Client: My target is the VWFA domain of human calcium-activated chloride channel regulator 2.

Target sequence: VVCLVLDVSSKMAEADRLLQLQQAAEFYLMQIVEIHTFVGIASFDSKGEIRAQLHQINSNDDRKLLVSYLPTTVSAKTDISICSGLKKGFEVVEKLNGKAYGSVMILVTSGDDKLLGNCLPTVLSSGSTIHSIALGSSAAPNLEELSRLTGGLKFFVPDISNSNSMIDAFSRI

Starting minibinder, 67 residues: RKYRDGVDPAVFDAVTDFYSDEEIDYLVDRGLARLKAAGHGGLSEAQLNAKAFDLVLSYVRAYKARQ

Co-folded model of the target and the binder:
């Protein structure tokens, strides 16, 4: 069970970040995530939103349906709340069996979040694995700690478009 | 083939050897639409085709490297 948790704040309009997110998430949904996997999509800026409830991938049509739920525009809000995004991700995956245990969150964000500690106990107790992809130039120590403590991978993706780093990050998950 | 204008023959061959015509239509059409929505609509059709195929080639390469 996998949920994409995608930053849609106005910072995602910088340096083609939304474009890169769309490209890499499409790649993941169409090529990487295994058949029969339950997949959902949540997004966040200062608040979380469920974009797609869980869909089991049984065909390429299911993959294309999930791609159609990916964000296509950024919000006007600059502030982010990763905890709010993760809360919606847990709501999505818990619909399968009432538990987040064994689920995977793939978190894509335009920055770090100093308030991530506010939900850290809940995230750690969930049994979910959090992979993090930080867009832009700087270190994201709170995200790195989250991924480390949940057993997830961490990636940094600079704004250099020729690197294909986000596509490569999704291919390693 | 639709979209060939502007595309390096080696890139075109690598993509068409990996994906079906239907898959290419889906991936390239979406790639072109995203480029235009992101403000790259001022590029020529040939330039847009080249960028979209370069993207799809990146999908091929990343997938193969995973295996």
């Amino acid at each position: 069970v996998v949920c994409l948790v995608l930053d849609v704040s106005s910072k995602m309009a910088e340096a083609d970040r939304l474009l890169q997110l769309q490209q890499a998430a499409e790649f993941y949904l169409m090529q990487i995530v295994e058949i029969h996997t339950f997949v959902g999509i949540a997004s966040f800026d200062s608040k979380g939103e469920i974009r797609a409830q869980l869909h089991q991938i049984n065909s390429n049509d299911d993959r294309k349906l999930l791609v159609s739920y990916l964000p296509t525009t950024v919000s006007a809000k600059t502030d982010i709340s990763i905890c709010s995004g993760l809360k919606k991700g847990f709501e999505v995956v818990e619909k399968l069996n009432g538990k987040a245990y064994g689920s995977v969150m793939i978190l894509v964000t335009s920055g770090d979040d100093k308030l991530l500690g506010n939900c850290l106990p809940t995230v750690l107790s969930s049994g979910s694995t959090i992979h993090s992809i930080a867009l832009g130039s700087s270190a994201a120590p709170n995200l790195e700690e989250l991924s480390r403590l949940t057993g997830g991978l961490k990636f940094f993706v600079p704004d250099i478009s020729n690197s294909n780093s986000m596509i490569d990050a999704f291919s390693r998950i | 083939r639709k979209y060939r204008d502007g595309v390096d023959p080696a890139v075109f061959d690598a993509v068409t050897d990996f994906y079906s015509d239907e898959e290419i239509d889906y991936l390239v059409d979406r790639g072109l639409a995203r480029l235009k929505a992101a403000g790259h609509g001022g590029l020529s059709e040939a330039q847009l085709n080249a960028k979209a195929f370069d993207l799809v080639l990146s999908y091929v390469r990343a997938y193969k490297a995973r295996q």

How does this design sit?

Consultant: The structures and binding changes are all a model's predictions, not measurements. The binder lays its second and third helices across a mostly helical face of the target. From helix 2, R30 and R34 form salt bridges with target E26. From helix 3, Y59 hydrogen-bonds to that same glutamate and joins binder A62 and Y63 around target F27. Farther out, binder Y26 rests on target M30 and K64, binder H40 reaches target D16, and binder R66 meets target I32 and S171.

Client: What does Y59L do? Besides bonding to target E26, the tyrosine hydrogen-bonds to the target's Q23 backbone and lies against Q23, F27 and I167.

Consultant: This mutant is a far poorer predicted binder, with no reliable placement on the target. Leucine is hydrophobic but has neither the ring nor the hydroxyl, so the lost hydrogen bonds are a plausible cause.

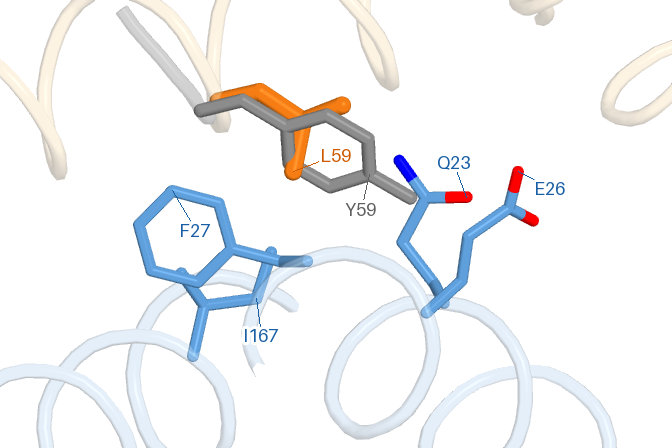
Y59L beside target Q23, E26, F27 and I167, with the old side chain gray, the new one orange and target residues blue. These views use one predicted model apiece and draw its polar contacts as dashes; a bond that most other predictions lack is treated as absent in the text.

Client: And L55S/A62Y? Both sit in helix 3, L55 against target Q23 and A62 against target F27.

Consultant: The pair makes a much poorer predicted binder, whose position is uncertain. Serine gives up nonpolar surface, and tyrosine may crowd a space that fits alanine, but their effects can't be separated.

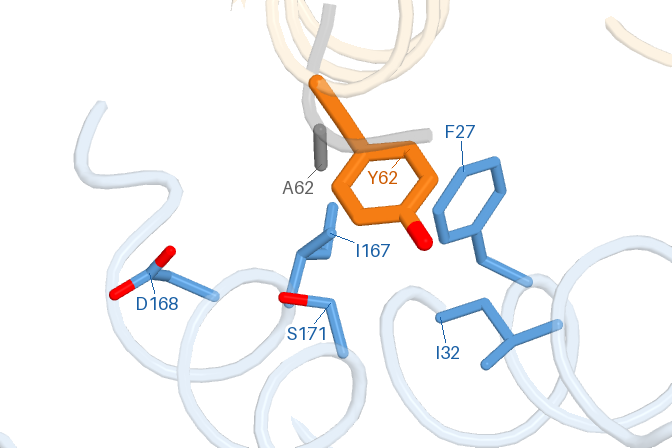
A62Y among target F27, I32, I167, D168 and S171.

Client: Binder Y19, in a loop, leans on target Q31. What about Y19S?

Consultant: That is a poorer predicted binder. Serine makes no lasting contact, and helix 2 loses some packing on target M30 and V67, although binder E23 gains a salt bridge to target K64. The ring may help seat this edge of the interface.

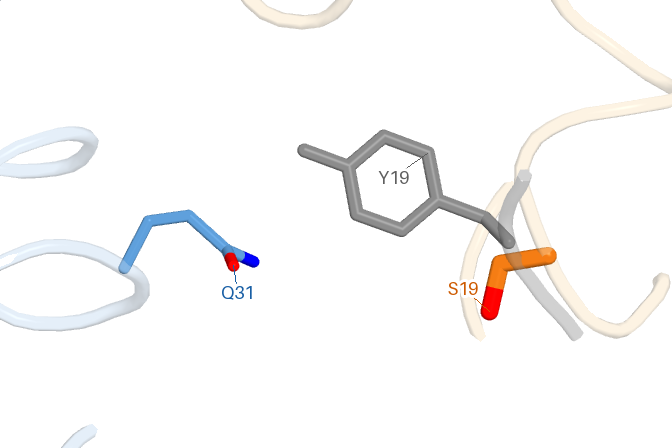
Y19S next to target Q31.

Client: Y19R/R30Y replaces that ring along with binder R30, which pairs with target E26 and touches target V67. How does it fare?

Consultant: It is a far poorer predicted binder, with no dependable pose. Losing both a salt bridge and the loop's aromatic contact could explain it, though neither substitution can be singled out.

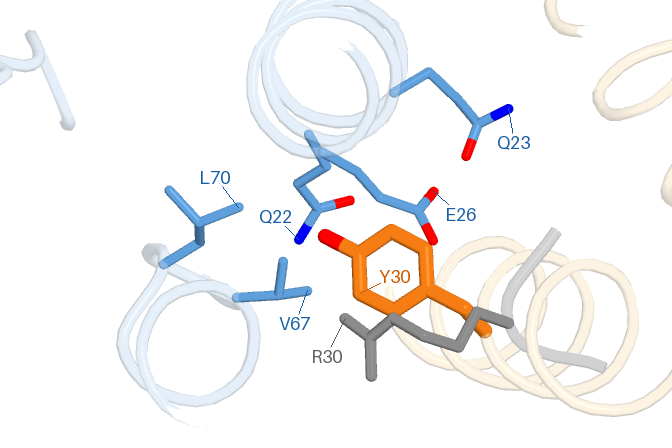
R30Y with target Q22, Q23, E26, V67 and L70.

Client: What about Y59E, at the tyrosine bonded to target Q23 and E26?

Consultant: The result is a much poorer predicted binder that can't be placed reliably. Glutamate would put a negative charge beside target E26, probably replacing a hydrogen bond with repulsion.

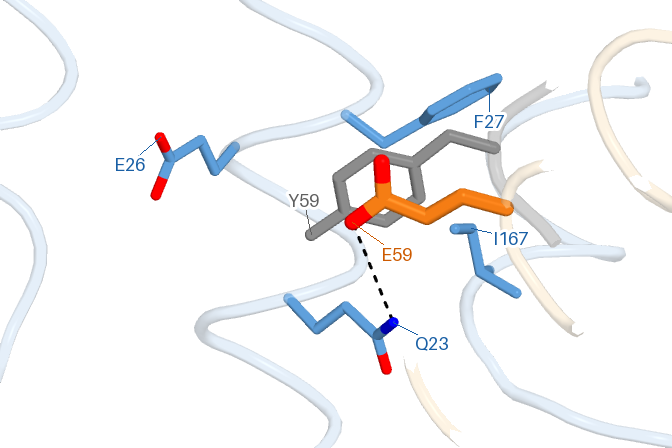
Y59E beside target Q23, E26, F27 and I167.

Client: Binder F18, in helix 1, only grazes target Q31. What does F18Q do?

Consultant: It gives a far poorer predicted binder. The glutamine holds no steady contact, and binder L27, R30 and Y59 each lose some packing, while R66 gains some. So faint an original contact hardly explains the drop; phenylalanine may instead support the binder's own fold.

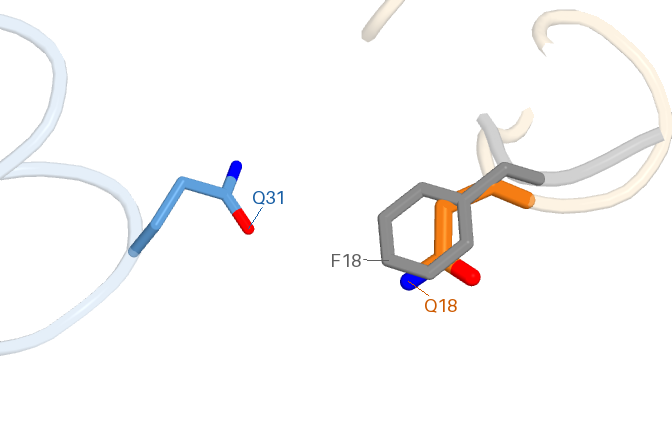
F18Q near target Q31.

Client: And H40K? That loop histidine hydrogen-bonds to target D16.

Consultant: Predicted binding is about the same, so the starting design remains the parent. Lysine forms a salt bridge with target D16, while binder R34 loses touch with target L19. A charge pair on a loop may gain little because water competes for both partners.

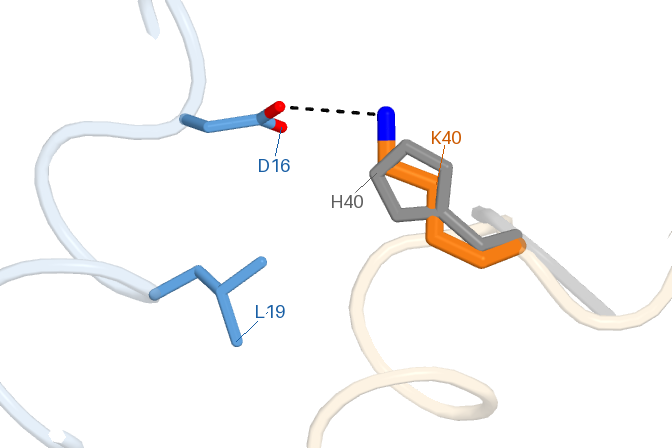
H40K with target D16 and L19.

Client: In helix 2, Y26 rests on target M30 and K64. What happens with Y26W?

Consultant: This is a better predicted binder, and it becomes the parent. Tryptophan keeps both contacts and adds target E26 and V67. Binder Y59 also gains packing on E26, though binder R30 leaves target V67 and binder Y63 leaves target F27. The larger ring probably covers this partly nonpolar patch more fully.

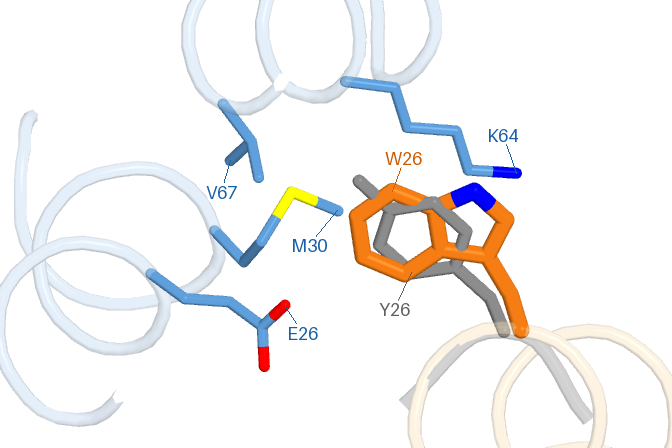
Y26W among target E26, M30, K64 and V67.

Client: Binder G31, also in helix 2, has no steady contact. How does G31Q compare?

Consultant: The mutant is a poorer predicted binder than the parent. The glutamine does hydrogen-bond to target E26, but binder R34 loses its packing on target Q23, and binder S58 switches its hydrogen bond from target N164 to Q23. That rearrangement may cost more than the new bond returns.

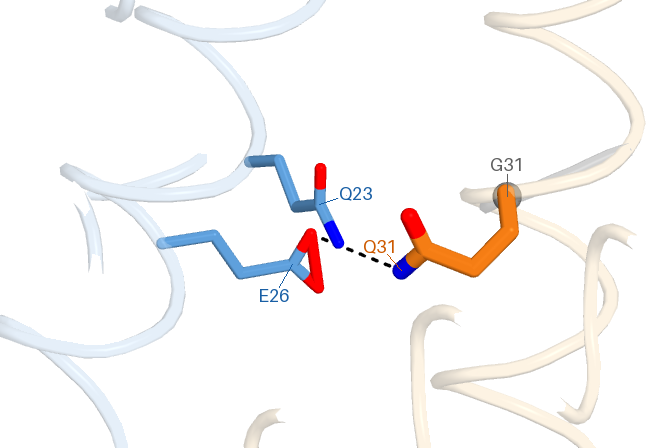
G31Q beside target Q23 and E26.

Client: What of Y59Q? In this parent the tyrosine has its hydrogen bonds and lies against target Q23, E26, F27 and I167.

Consultant: It is a comparable predicted binder, and the parent stays. Glutamine keeps the bond to target E26 and the contact with F27, while contacts shift elsewhere. Given leucine and glutamate, an uncharged hydrogen-bond donor may matter more here than a ring, although those mutants had a different parent.

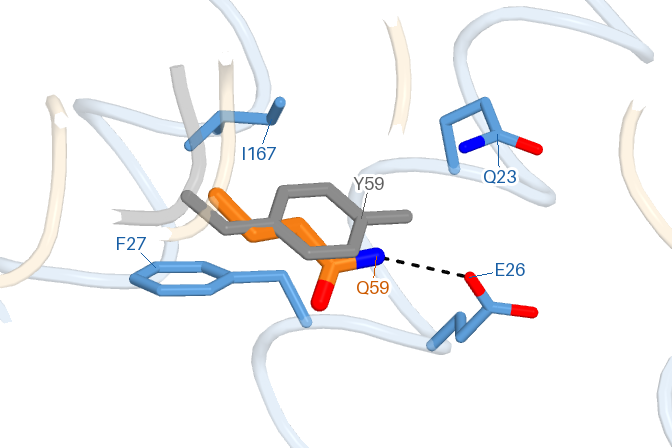
Y59Q with target Q23, E26, F27 and I167.

Client: K51T/Y59K changes that tyrosine along with a helix 3 lysine that has no steady target contact. What is the outcome?

Consultant: A far poorer predicted binder, with no trustworthy pose. Lysine at 59 could in principle pair with target E26, but its charge may be hard to bury beside target F27 and I167. K51T may contribute too.

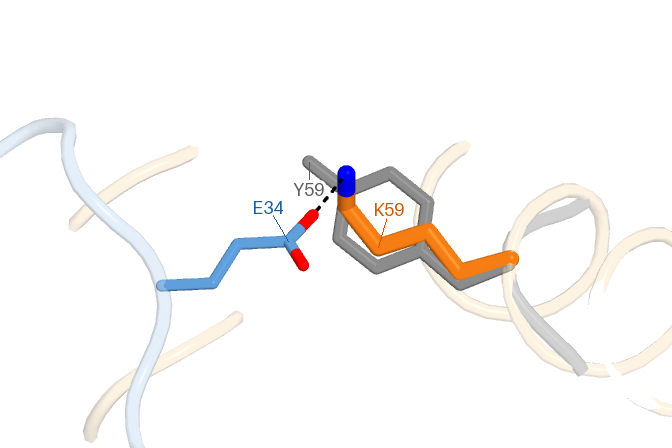
Y59K with target E34, the old binder overlaid on the new pose.

Client: Binder S58, in helix 3, hydrogen-bonds to target N164. What about S58D?

Consultant: Aspartate makes it a poorer predicted binder. It touches target N164 without the hydrogen bond, and binder Y63 regains target F27. The added charge may be unwelcome near a target helix that carries D168.

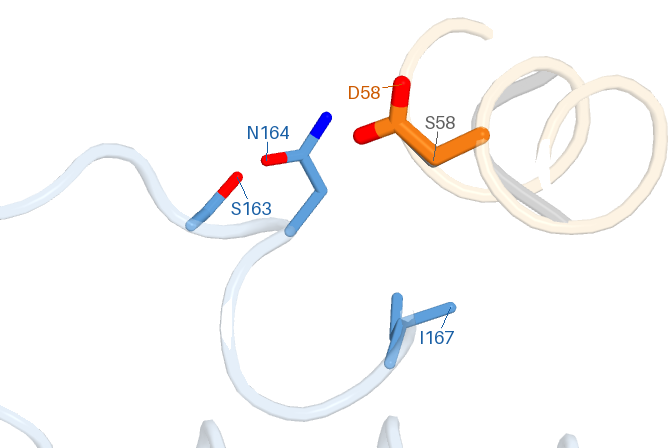
S58D beside target S163, N164 and I167.

Client: And R66V? This helix 3 arginine lies on target I32 and bonds to the backbone of target S171.

Consultant: That mutant is a poorer predicted binder. Valine touches S171 but loses both the bond and I32, while binder R30 regains target V67. Arginine's reach and polar tip both seem useful.

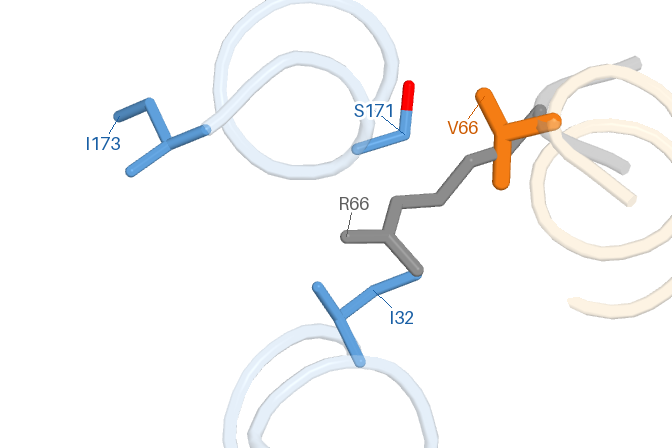
R66V near target I32, S171 and I173.

Client: How about S58A, at the serine bonded to target N164?

Consultant: Predicted binding is essentially unchanged, and the parent is kept. Alanine just brushes target N164 and I167. The hydrogen bond looks dispensable, which suggests that aspartate's problem is charge or size.

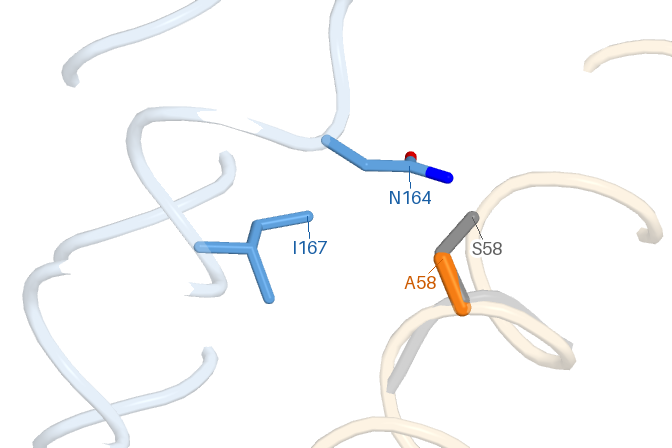
S58A with target N164 and I167.

Client: H40Y/S58A combines that substitution with one at the histidine bonded to target D16. How does it do?

Consultant: It is a slightly better predicted binder, and both substitutions join Y26W in the parent. Tyrosine hydrogen-bonds to target D16 and also lies against it, and binder Y63 returns to target F27. Since S58A alone changes little, the small gain probably comes from H40Y, at least in this pairing.

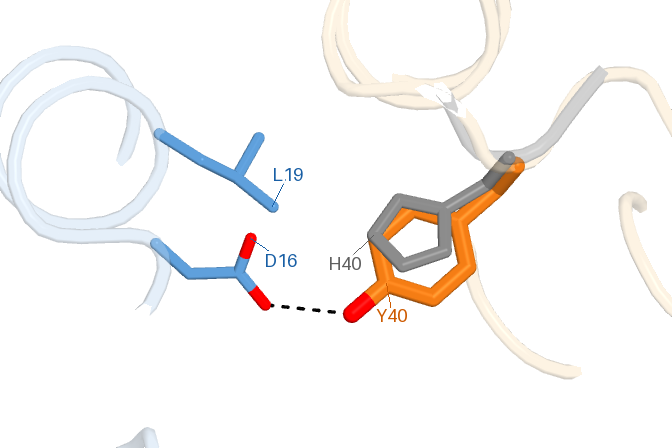
H40Y beside target D16 and L19.

Client: What does G31Q do in this parent, where the glycine still has no steady contact?

Consultant: Here it is neither a better nor a poorer predicted binder, so it isn't kept. Glutamine again bonds to target E26, while binder Y63 slips off target F27. The earlier penalty may be absent because binder A58 has no hydrogen bond to rearrange.

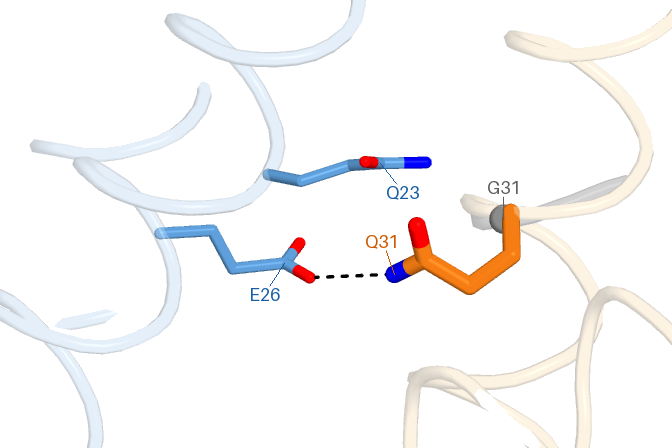
G31Q with target Q23 and E26.

Client: And G31Q/L55V, which also changes the leucine resting on target Q23?

Consultant: Together they give a better predicted binder, the new parent. Binder Q31 bonds to target E26, and valine still touches target Q23. G31Q alone makes little difference, so L55V seems to tip the balance, by itself or with the glutamine. The contacts don't show why; perhaps the smaller side chain leaves the glutamine room.

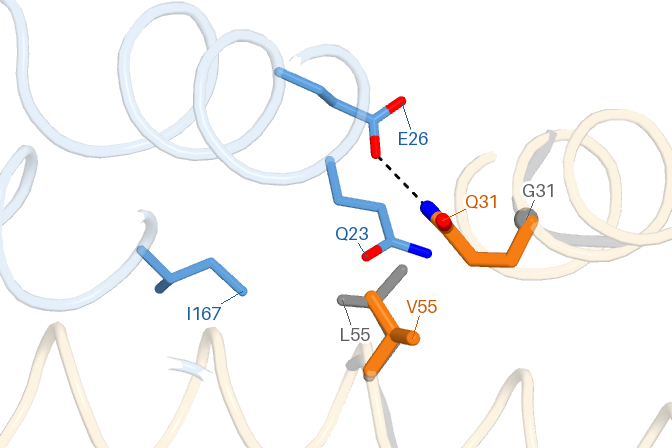
L55V and G31Q near target Q23, E26 and I167.

Client: What about L35N/R66F? Binder L35, in helix 2, skims target L19, and binder R66 holds target I32 and the S171 backbone.

Consultant: This one is a poorer predicted binder. Asparagine only grazes target L19 and Q23, while phenylalanine lies on target I32 and S171 without a hydrogen bond. That echoes R66V, but L35N could share the blame.

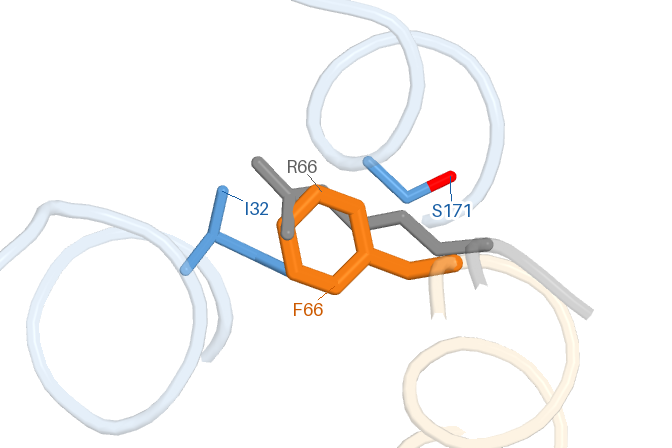
R66F beside target I32 and S171.

Client: Binder D8 sits in a loop with no steady target contact. What does D8N change?

Consultant: It is about as good a predicted binder as the parent, which stays. Asparagine makes no steady contact either, so this charge seems to matter little, though binder R66 gains some packing on target S171.

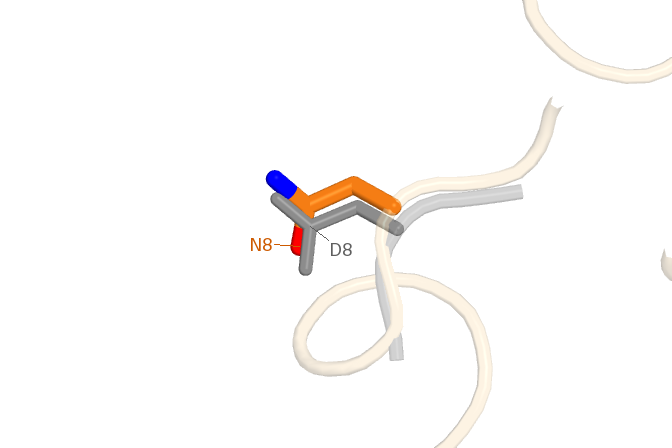
D8N, with no target residue close enough to draw.

Client: Which design comes out best overall?

Consultant: Y26W/G31Q/H40Y/L55V/S58A, a far better predicted binder than the start, with a confidently modelled interface.

Its sequence: RKYRDGVDPAVFDAVTDFYSDEEIDWLVDRQLARLKAAGYGGLSEAQLNAKAFDVVLAYVRAYKARQ

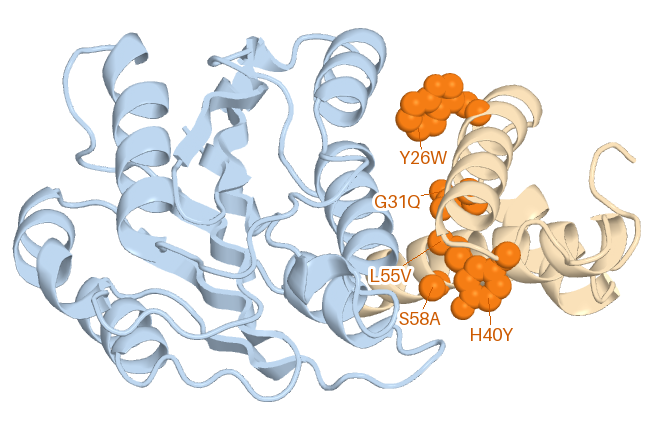
The final complex, with the target pale blue, the binder pale orange and side chains that differ from the start as orange spheres.

Client: So what does this target want from a binder?

Consultant: The predictions favor surrounding target E26 with polar partners: arginines at binder 30 and 34, and an uncharged hydrogen-bond donor at 59 that also touches target F27. Tyrosine serves there, and glutamine is tolerated. Glutamine at binder 31 adds another partner, but comes out ahead only alongside valine at 55.

Around that center, they favor aromatic side chains on the binder: tryptophan at 26 over target M30, K64 and V67, tyrosine at 19 against target Q31, phenylalanine at 18 and, more weakly, tyrosine at 40 on target D16. Binder 58 does best small and uncharged, and 66 as an arginine reaching the target's S171 backbone.

On the binder, they argue against leucine or glutamate at 59, aspartate at 58, nonpolar replacements at 66, and trading the rings at 18 or 19 for smaller polar groups. Bulk at 62, serine at 55, lysine at 59 and loss of R30 also look risky, though each appears only alongside another substitution.